# Substitutions in a minibinder against a Colwellia DUF469 family protein

The starting design was a 65-residue minibinder that laid its first strand alongside a glycine-rich strand of its target, a DUF469 family protein from Colwellia.

Target sequence: MHSRKSRRLRKKLYLDEFAVMGVELDCNLTCKDESELATIMDDFFVYVDTLNLCVGGGGDLTSFAGFISSQERYGSVTESDISSISNWLKGQNIVAEFNMGKLVDANYGT

Starting binder sequence: SIKFFFLKVNGYYIYIPVDDEEEFRDPRKYLQLFKEMSFEEIIREIAERSGLSESEVRRLMKRPQ

Computed backbone of the complex, before any changes:
């Protein structure tokens, strides 16, 4: 016989019903200089904020990659969020290509 | 070539050039950590990782407008 972790512990550890989902993003850019890079990054952060999401990562003039999760402690990225971000990226002239990954556990990964 | 780290969390964002990405390699891990931090804790953590002063990090932090 075994017992599973308590609700309090599952919540503290983001397990089972408290798991939260995020998504990876890779994006290729055609920036001419640092000014264009700064502009697209600023615009991206502003847009992501309207969806109540957060993001972190790195890049250079030719590309950036990052991880996106919900700003809410127990919130998840949704398929609707992925669609919204994808549509926004498609509208950006300096975004050559991008790839949004599958939803994955934001704490324990794949 | 220019490399940068970026973070958008808790209604603030920053990006800064970096010489070595090792300190910023796993954004999934750091993003979840930063979500639970106060504004001042985020500034301190970025300063420690980037080598910038807290004053400089605070100056570079922006709010979406």
């Amino acid at each position: 016989m075994h017992s599973r972790k308590s609700r309090r512990l599952r919540k503290k550890l983001y397990l089972d019903e408290f798991a939260v989902m995020g998504v990876e993003l890779d994006c290729n850019l055609t920036c001419k200089d640092e000014s264009e890079l700064a502009t697209i990054m600023d615009d991206f952060f502003v847009y992501v904020d309207t969806l109540n999401l957060c993001v972190g990562g790195g890049g250079d003039l030719t590309s950036f990659a990052g991880f996106i999760s919900s700003q809410e402690r127990y919130g998840s990225v949704t398929e609707s969020d992925i669609s919204s971000i994808s549509n926004w990226l498609k509208g950006q002239n300096i975004v050559a290509e991008f790839n949004m990954g599958k939803l994955v556990d934001a704490n324990y990964g794949t | 070539s220019i490399k940068f780290f970026f973070l958008k969390v808790n209604g603030y964002y920053i990006y800064i050039p970096v010489d070595d990405e090792e300190e910023f390699r796993d954004p999934r891990k750091y993003l979840q950590l930063f979500k639970e931090m106060s504004f001042e804790e985020i500034i301190r953590e970025i300063a420690e990782r980037s080598g910038l002063s807290e004053s400089e990090v605070r100056r570079l932090m922006k709010r979406p407008q």

Binder residues F4, F6 and K8 made backbone hydrogen bonds to target G59, G57 and V55, while their side chains met a target helix bearing L37, M41, F45 and D49. The binder's first helix set P27 against target G56 and G57, and L31 against target C54 and F67. All structures and binding outcomes here were computed predictions, not measurements.

## F4->Y, K8->M and E36->R

With F4->Y, K8->M and E36->R, predicted binding was essentially unchanged. Y4 gained a hydrogen bond to target E34, while M8 and R36 gave up salt bridges to target D49 and R73, respectively. Gains and losses may have cancelled.

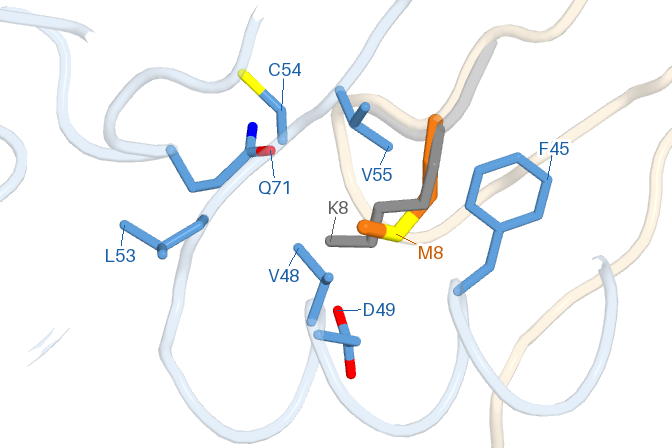
K8->M near target F45, V48 and D49, with the old side chain gray, the new one orange and target residues blue. Each close-up shows one of several predicted models, with close polar atoms joined by dashes; the description keeps to bonds found in a majority of the models.

## F4->E and Q65->W

The mutant carrying F4->E and Q65->W was predicted to bind far worse. E4 kept the backbone pairing but lost the ring's contacts with target L37 and M41. A carboxylate probably suited this hydrophobic patch poorly, and new packing of W65 against target V46 and D49 did not compensate.

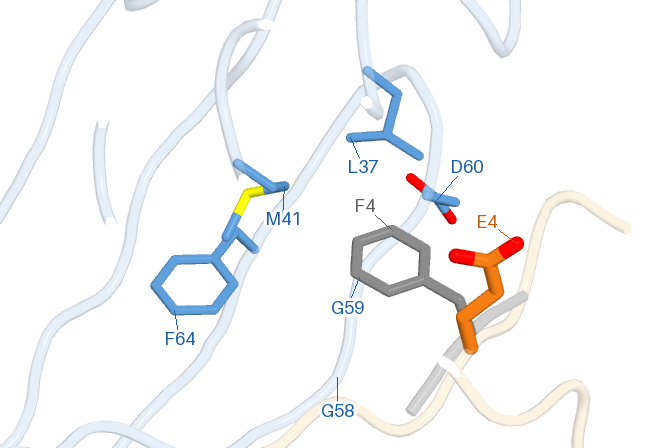
F4->E beside target L37, M41 and G59.

## F6->T and P27->Q

F6->T with P27->Q came out far behind in the prediction, and no reliable bound arrangement emerged. F6 had covered target G56 through G58 and reached target M41, F45 and F64. Threonine was probably too small for that space, although losing P27 may also have mattered.

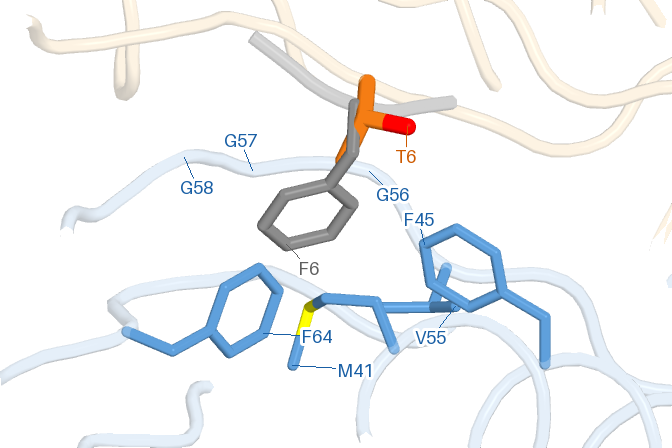
F6->T among target M41, F45, G57 and F64.

## I2->T and L7->K

Predicted binding was greatly reduced by I2->T and L7->K, and the binder could not be placed with confidence. I2 had rested on target E34, while L7 had only grazed target V55 and G56. Such modest contacts did not explain the loss.

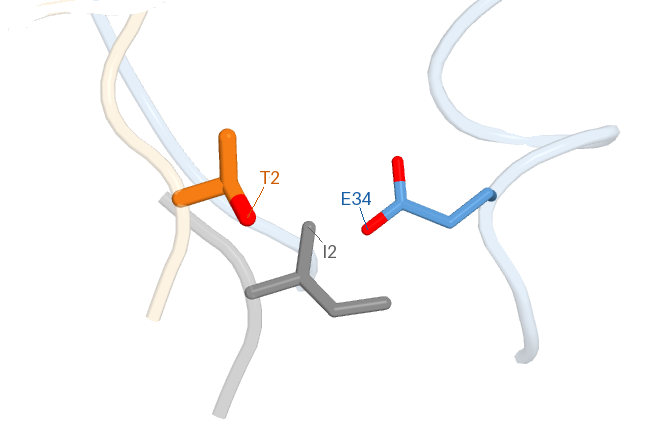
I2->T next to target E34.

## F4->Y, E36->R and P64->V

Together, F4->Y, E36->R and P64->V improved predicted binding. Y4 lay against target E34 and L37, R36 touched target R73 despite their like charges, and V64 took over proline's contacts with target V46 and D49. Binder K3 also gained a salt bridge to target D60. No substitution could be credited alone, and all three entered the parent sequence.

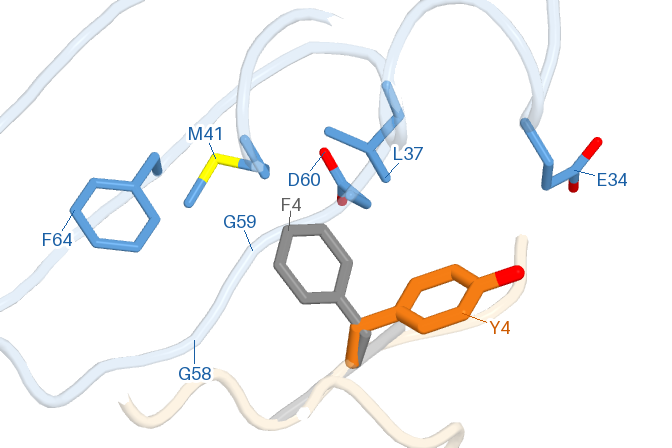
F4->Y beside target E34, L37 and D60.

## Y4->F, Y13->D and R28->Q

The combination of Y4->F, Y13->D and R28->Q was predicted to bind worse than the new parent sequence. D13 lost tyrosine's hydrogen bond to target D42 and may have been repelled by that acidic helix. Salt bridges from binder R28 to target E24 and binder K3 to target D60 also disappeared.

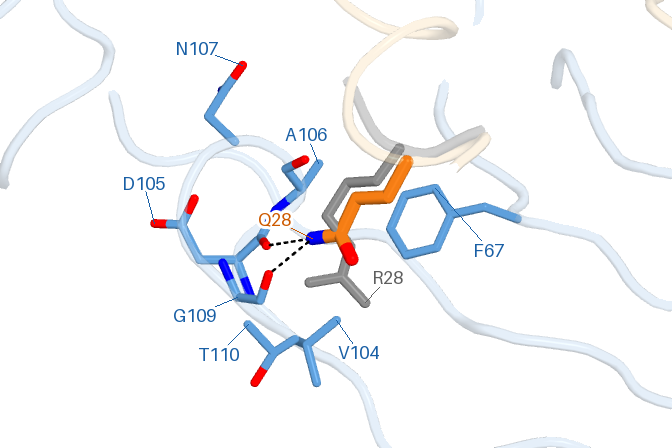
R28->Q near target F67, D105, A106 and G109.

## R28->L and V64->I

R28->L and V64->I left predicted binding about level. Leucine retained packing against target F67, A106 and G109 without arginine's polar bonds, suggesting that charge was dispensable here. I64 touched the same target residues as valine.

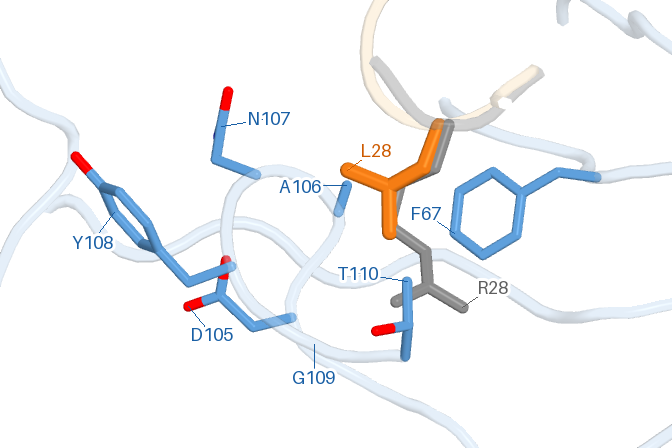
R28->L near target F67, A106 and N107.

## L52->F and V64->P

Little changed in the prediction with L52->F and V64->P. Neither side chain at binder position 52 made lasting contact, and the restored proline still met target V46 and D49. Valine therefore seemed unlikely to explain the earlier gain alone.

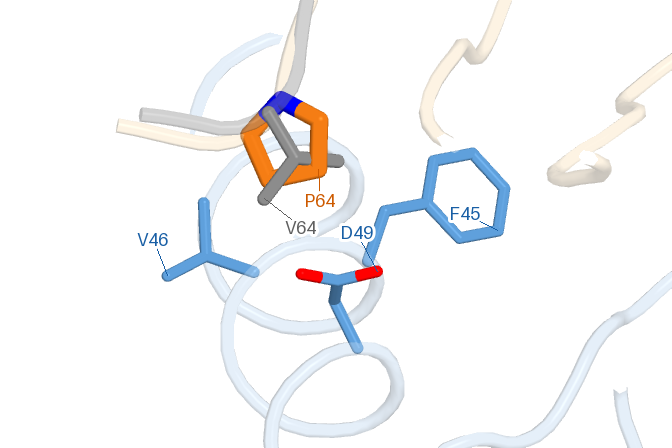
V64->P beside target F45, V46 and D49.

## F5->K, Y13->F and P27->Q

The mutant with F5->K, Y13->F and P27->Q fell far behind in the prediction. F13 lacked the hydroxyl that had bonded to target D42, and Q27 lost proline's contact with target F67. Binder position 5 scarcely met the target, so any harm from lysine may have arisen within the binder's fold.

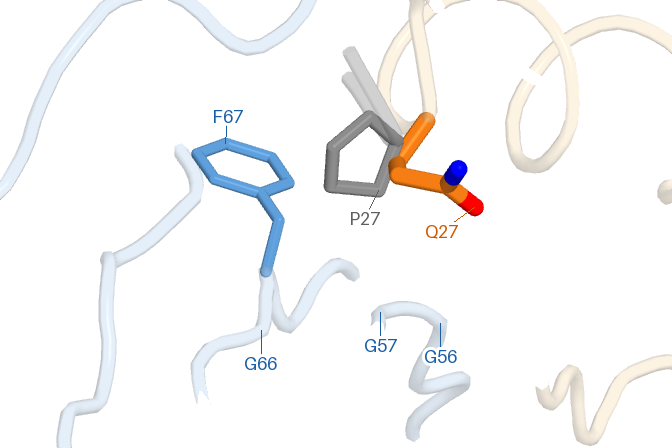
P27->Q by target G56, G57 and F67.

## P27->R, Q32->A and K35->D

P27->R, Q32->A and K35->D sharply reduced predicted binding, leaving no dependable model of the complex. Alanine could not reproduce Q32's hydrogen bonds to target S69 and N107, nor could aspartate donate lysine's to the backbone of target S70 and E72. R27 may also have crowded the target strand.

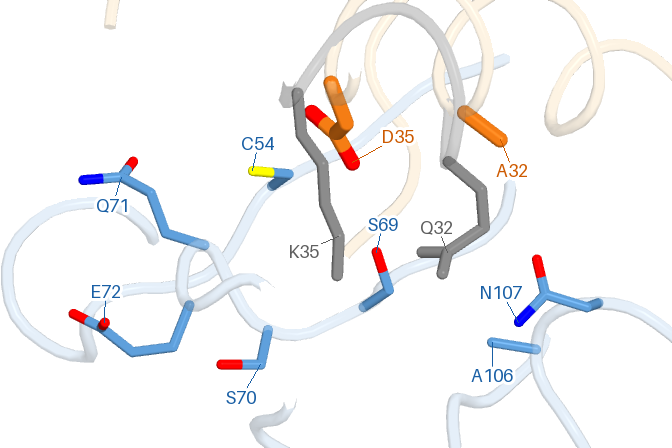
K35->D and Q32->A, overlaid on the parent's pose, near target S69, S70, E72 and N107.

## I2->T and Q32->M

With I2->T and Q32->M, the binder was predicted to bind better. T2 remained peripheral, and M32 kept contact with target A106 while shedding glutamine's hydrogen bonds. Elsewhere, binder Y4 gained a hydrogen bond to target E34 and binder Y15 reached target M41. A small repositioning may have helped, though the contacts gave no clear cause. Both substitutions joined the parent sequence.

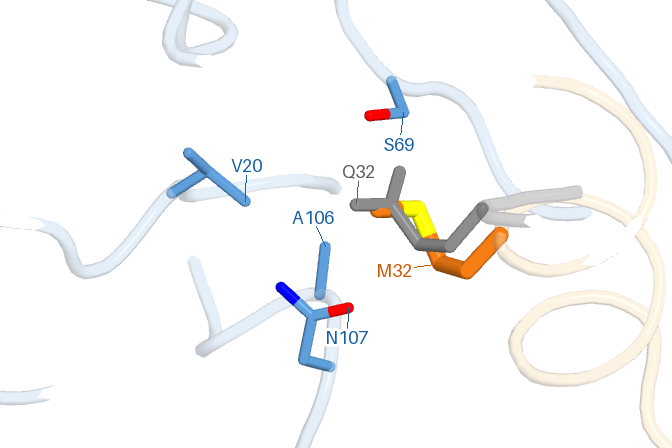
Q32->M among target V20, S69, A106 and N107.

## K8->M and Y15->Q

K8->M and Y15->Q came out roughly even with this parent sequence in the prediction. M8 lost the salt bridge to target D49 but added packing against target V48 and C54, plausibly a fair exchange. Q15 surrendered tyrosine's contacts with target M41 and D42 at little apparent cost.

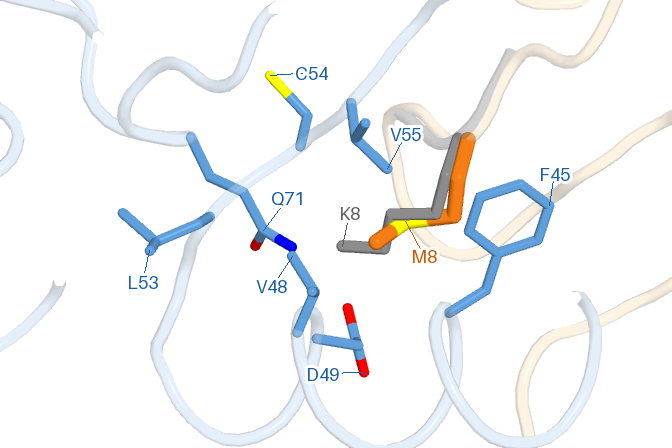
K8->M beside target V48, D49 and C54.

## K3->Q and P27->H

Predicted binding held steady after K3->Q and P27->H. Q3 replaced the salt bridge to target D60 with a hydrogen bond. H27 still lay over target G57 and G66 and added target A65, perhaps because a flat ring could fit this shallow surface.

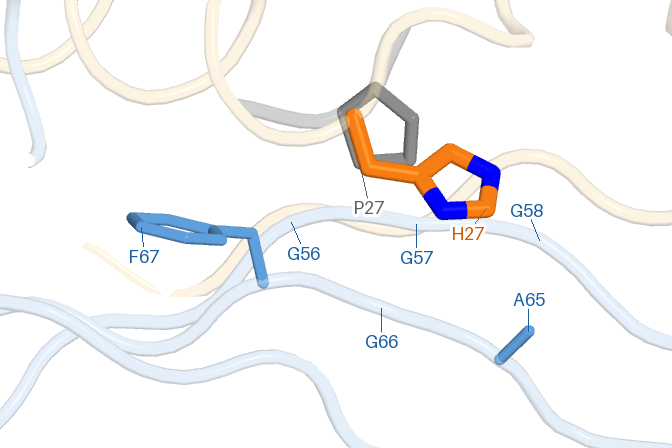
P27->H over target G57, A65 and G66.

## L31->Y and K35->V

The pair L31->Y and K35->V was predicted to bind worse. Leucine had nestled among target C54, V55, F67, I68 and S69, whereas tyrosine, perhaps too bulky, engaged only the serine. The short, nonpolar V35 lost lysine's hydrogen bonds to target S69, S70 and E72. Either loss could have been responsible.

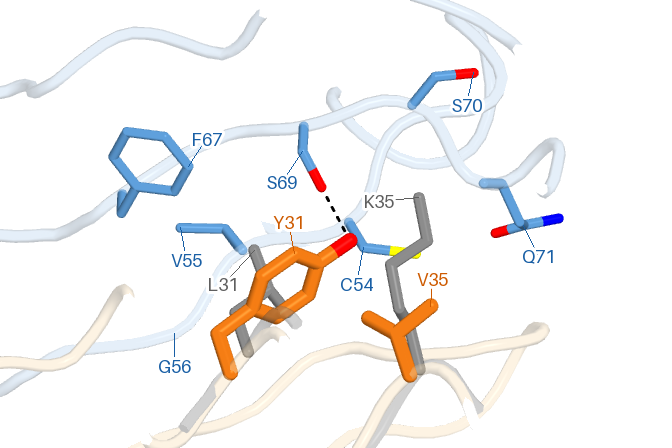
L31->Y and K35->V near target C54, F67, S69 and S70.

## L7->A and V64->T

L7->A with V64->T came out far behind in the prediction. T64 no longer held against target V46 and D49, and binder F6 lost its packing over target G56 through G58. Both mutants that replaced L7 fared badly despite its minimal target contact, suggesting that leucine supported the binder's strand from within.

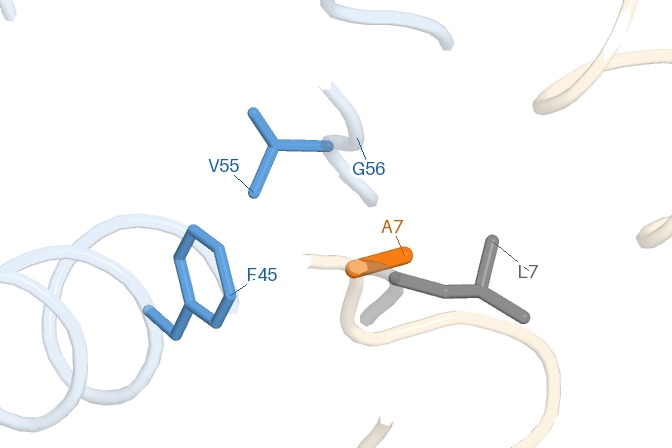
L7->A near target F45, V55 and G56.

## K8->M, Y13->S and Y15->Q

Combining K8->M, Y13->S and Y15->Q left predicted binding much the same. Both tyrosine hydrogen bonds to target D42 vanished, while S13 still touched target F45 and M8 reached target V48. Those bonds thus appeared optional, pointing to charge or accompanying substitutions in the earlier losses involving Y13.

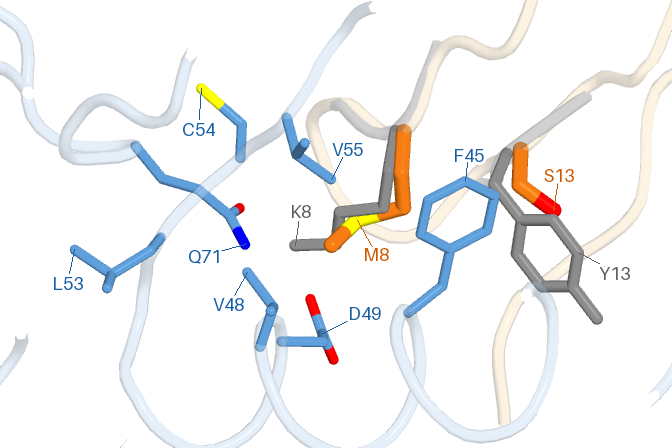
K8->M and Y13->S by target F45, V48 and D49.

## F5->H and R28->F

The mutant bearing F5->H and R28->F was predicted to bind far worse, with no trustworthy placement on the target. Phenylalanine could not make arginine's hydrogen bonds to the backbone of target A106 and N107, but leucine had been tolerated there. Ring bulk, or a fold disturbed by losing F5, seemed likelier causes.

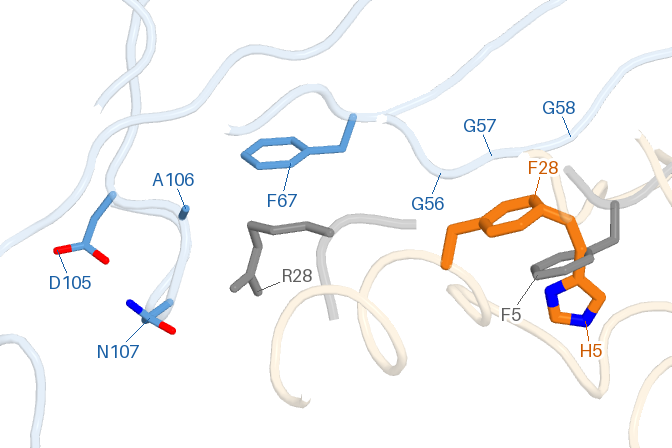
R28->F and F5->H, overlaid on the parent's pose, near target G57, F67 and A106.

## The final design and what the target favors

The best design carried I2->T, F4->Y, Q32->M, E36->R and P64->V. It was predicted to bind far better than the start, with a confidently modelled interface.

Final binder sequence: STKYFFLKVNGYYIYIPVDDEEEFRDPRKYLMLFKRMSFEEIIREIAERSGLSESEVRRLMKRVQ

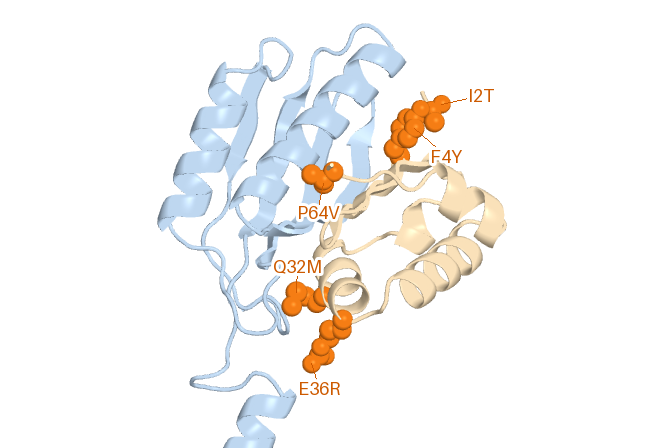
The final complex, with the target pale blue, the binder pale orange and side chains differing from the start as orange spheres.

The predictions favored a binder strand paired with target V55, G57 and G59, carrying aromatic rings at positions 4 and 6 and a long side chain, lysine or methionine, at 8. On the binder's helix they favored leucine at 31 for the patch around target C54 and F67, methionine at 32 against target A106, and lysine at 35 to reach the target backbone. They accepted proline or histidine at binder position 27, arginine or leucine at 28, and nonpolar residues at 64.

The predictions argued for keeping binder F5 and L7, although neither made much target contact. They disfavored mutants with acidic residues at binder positions 4, 13 or 35, threonine at 6, glutamine or arginine at 27, or aromatic rings at 28 or 31. Because substitutions always came in groups, each of these preferences remained an inference.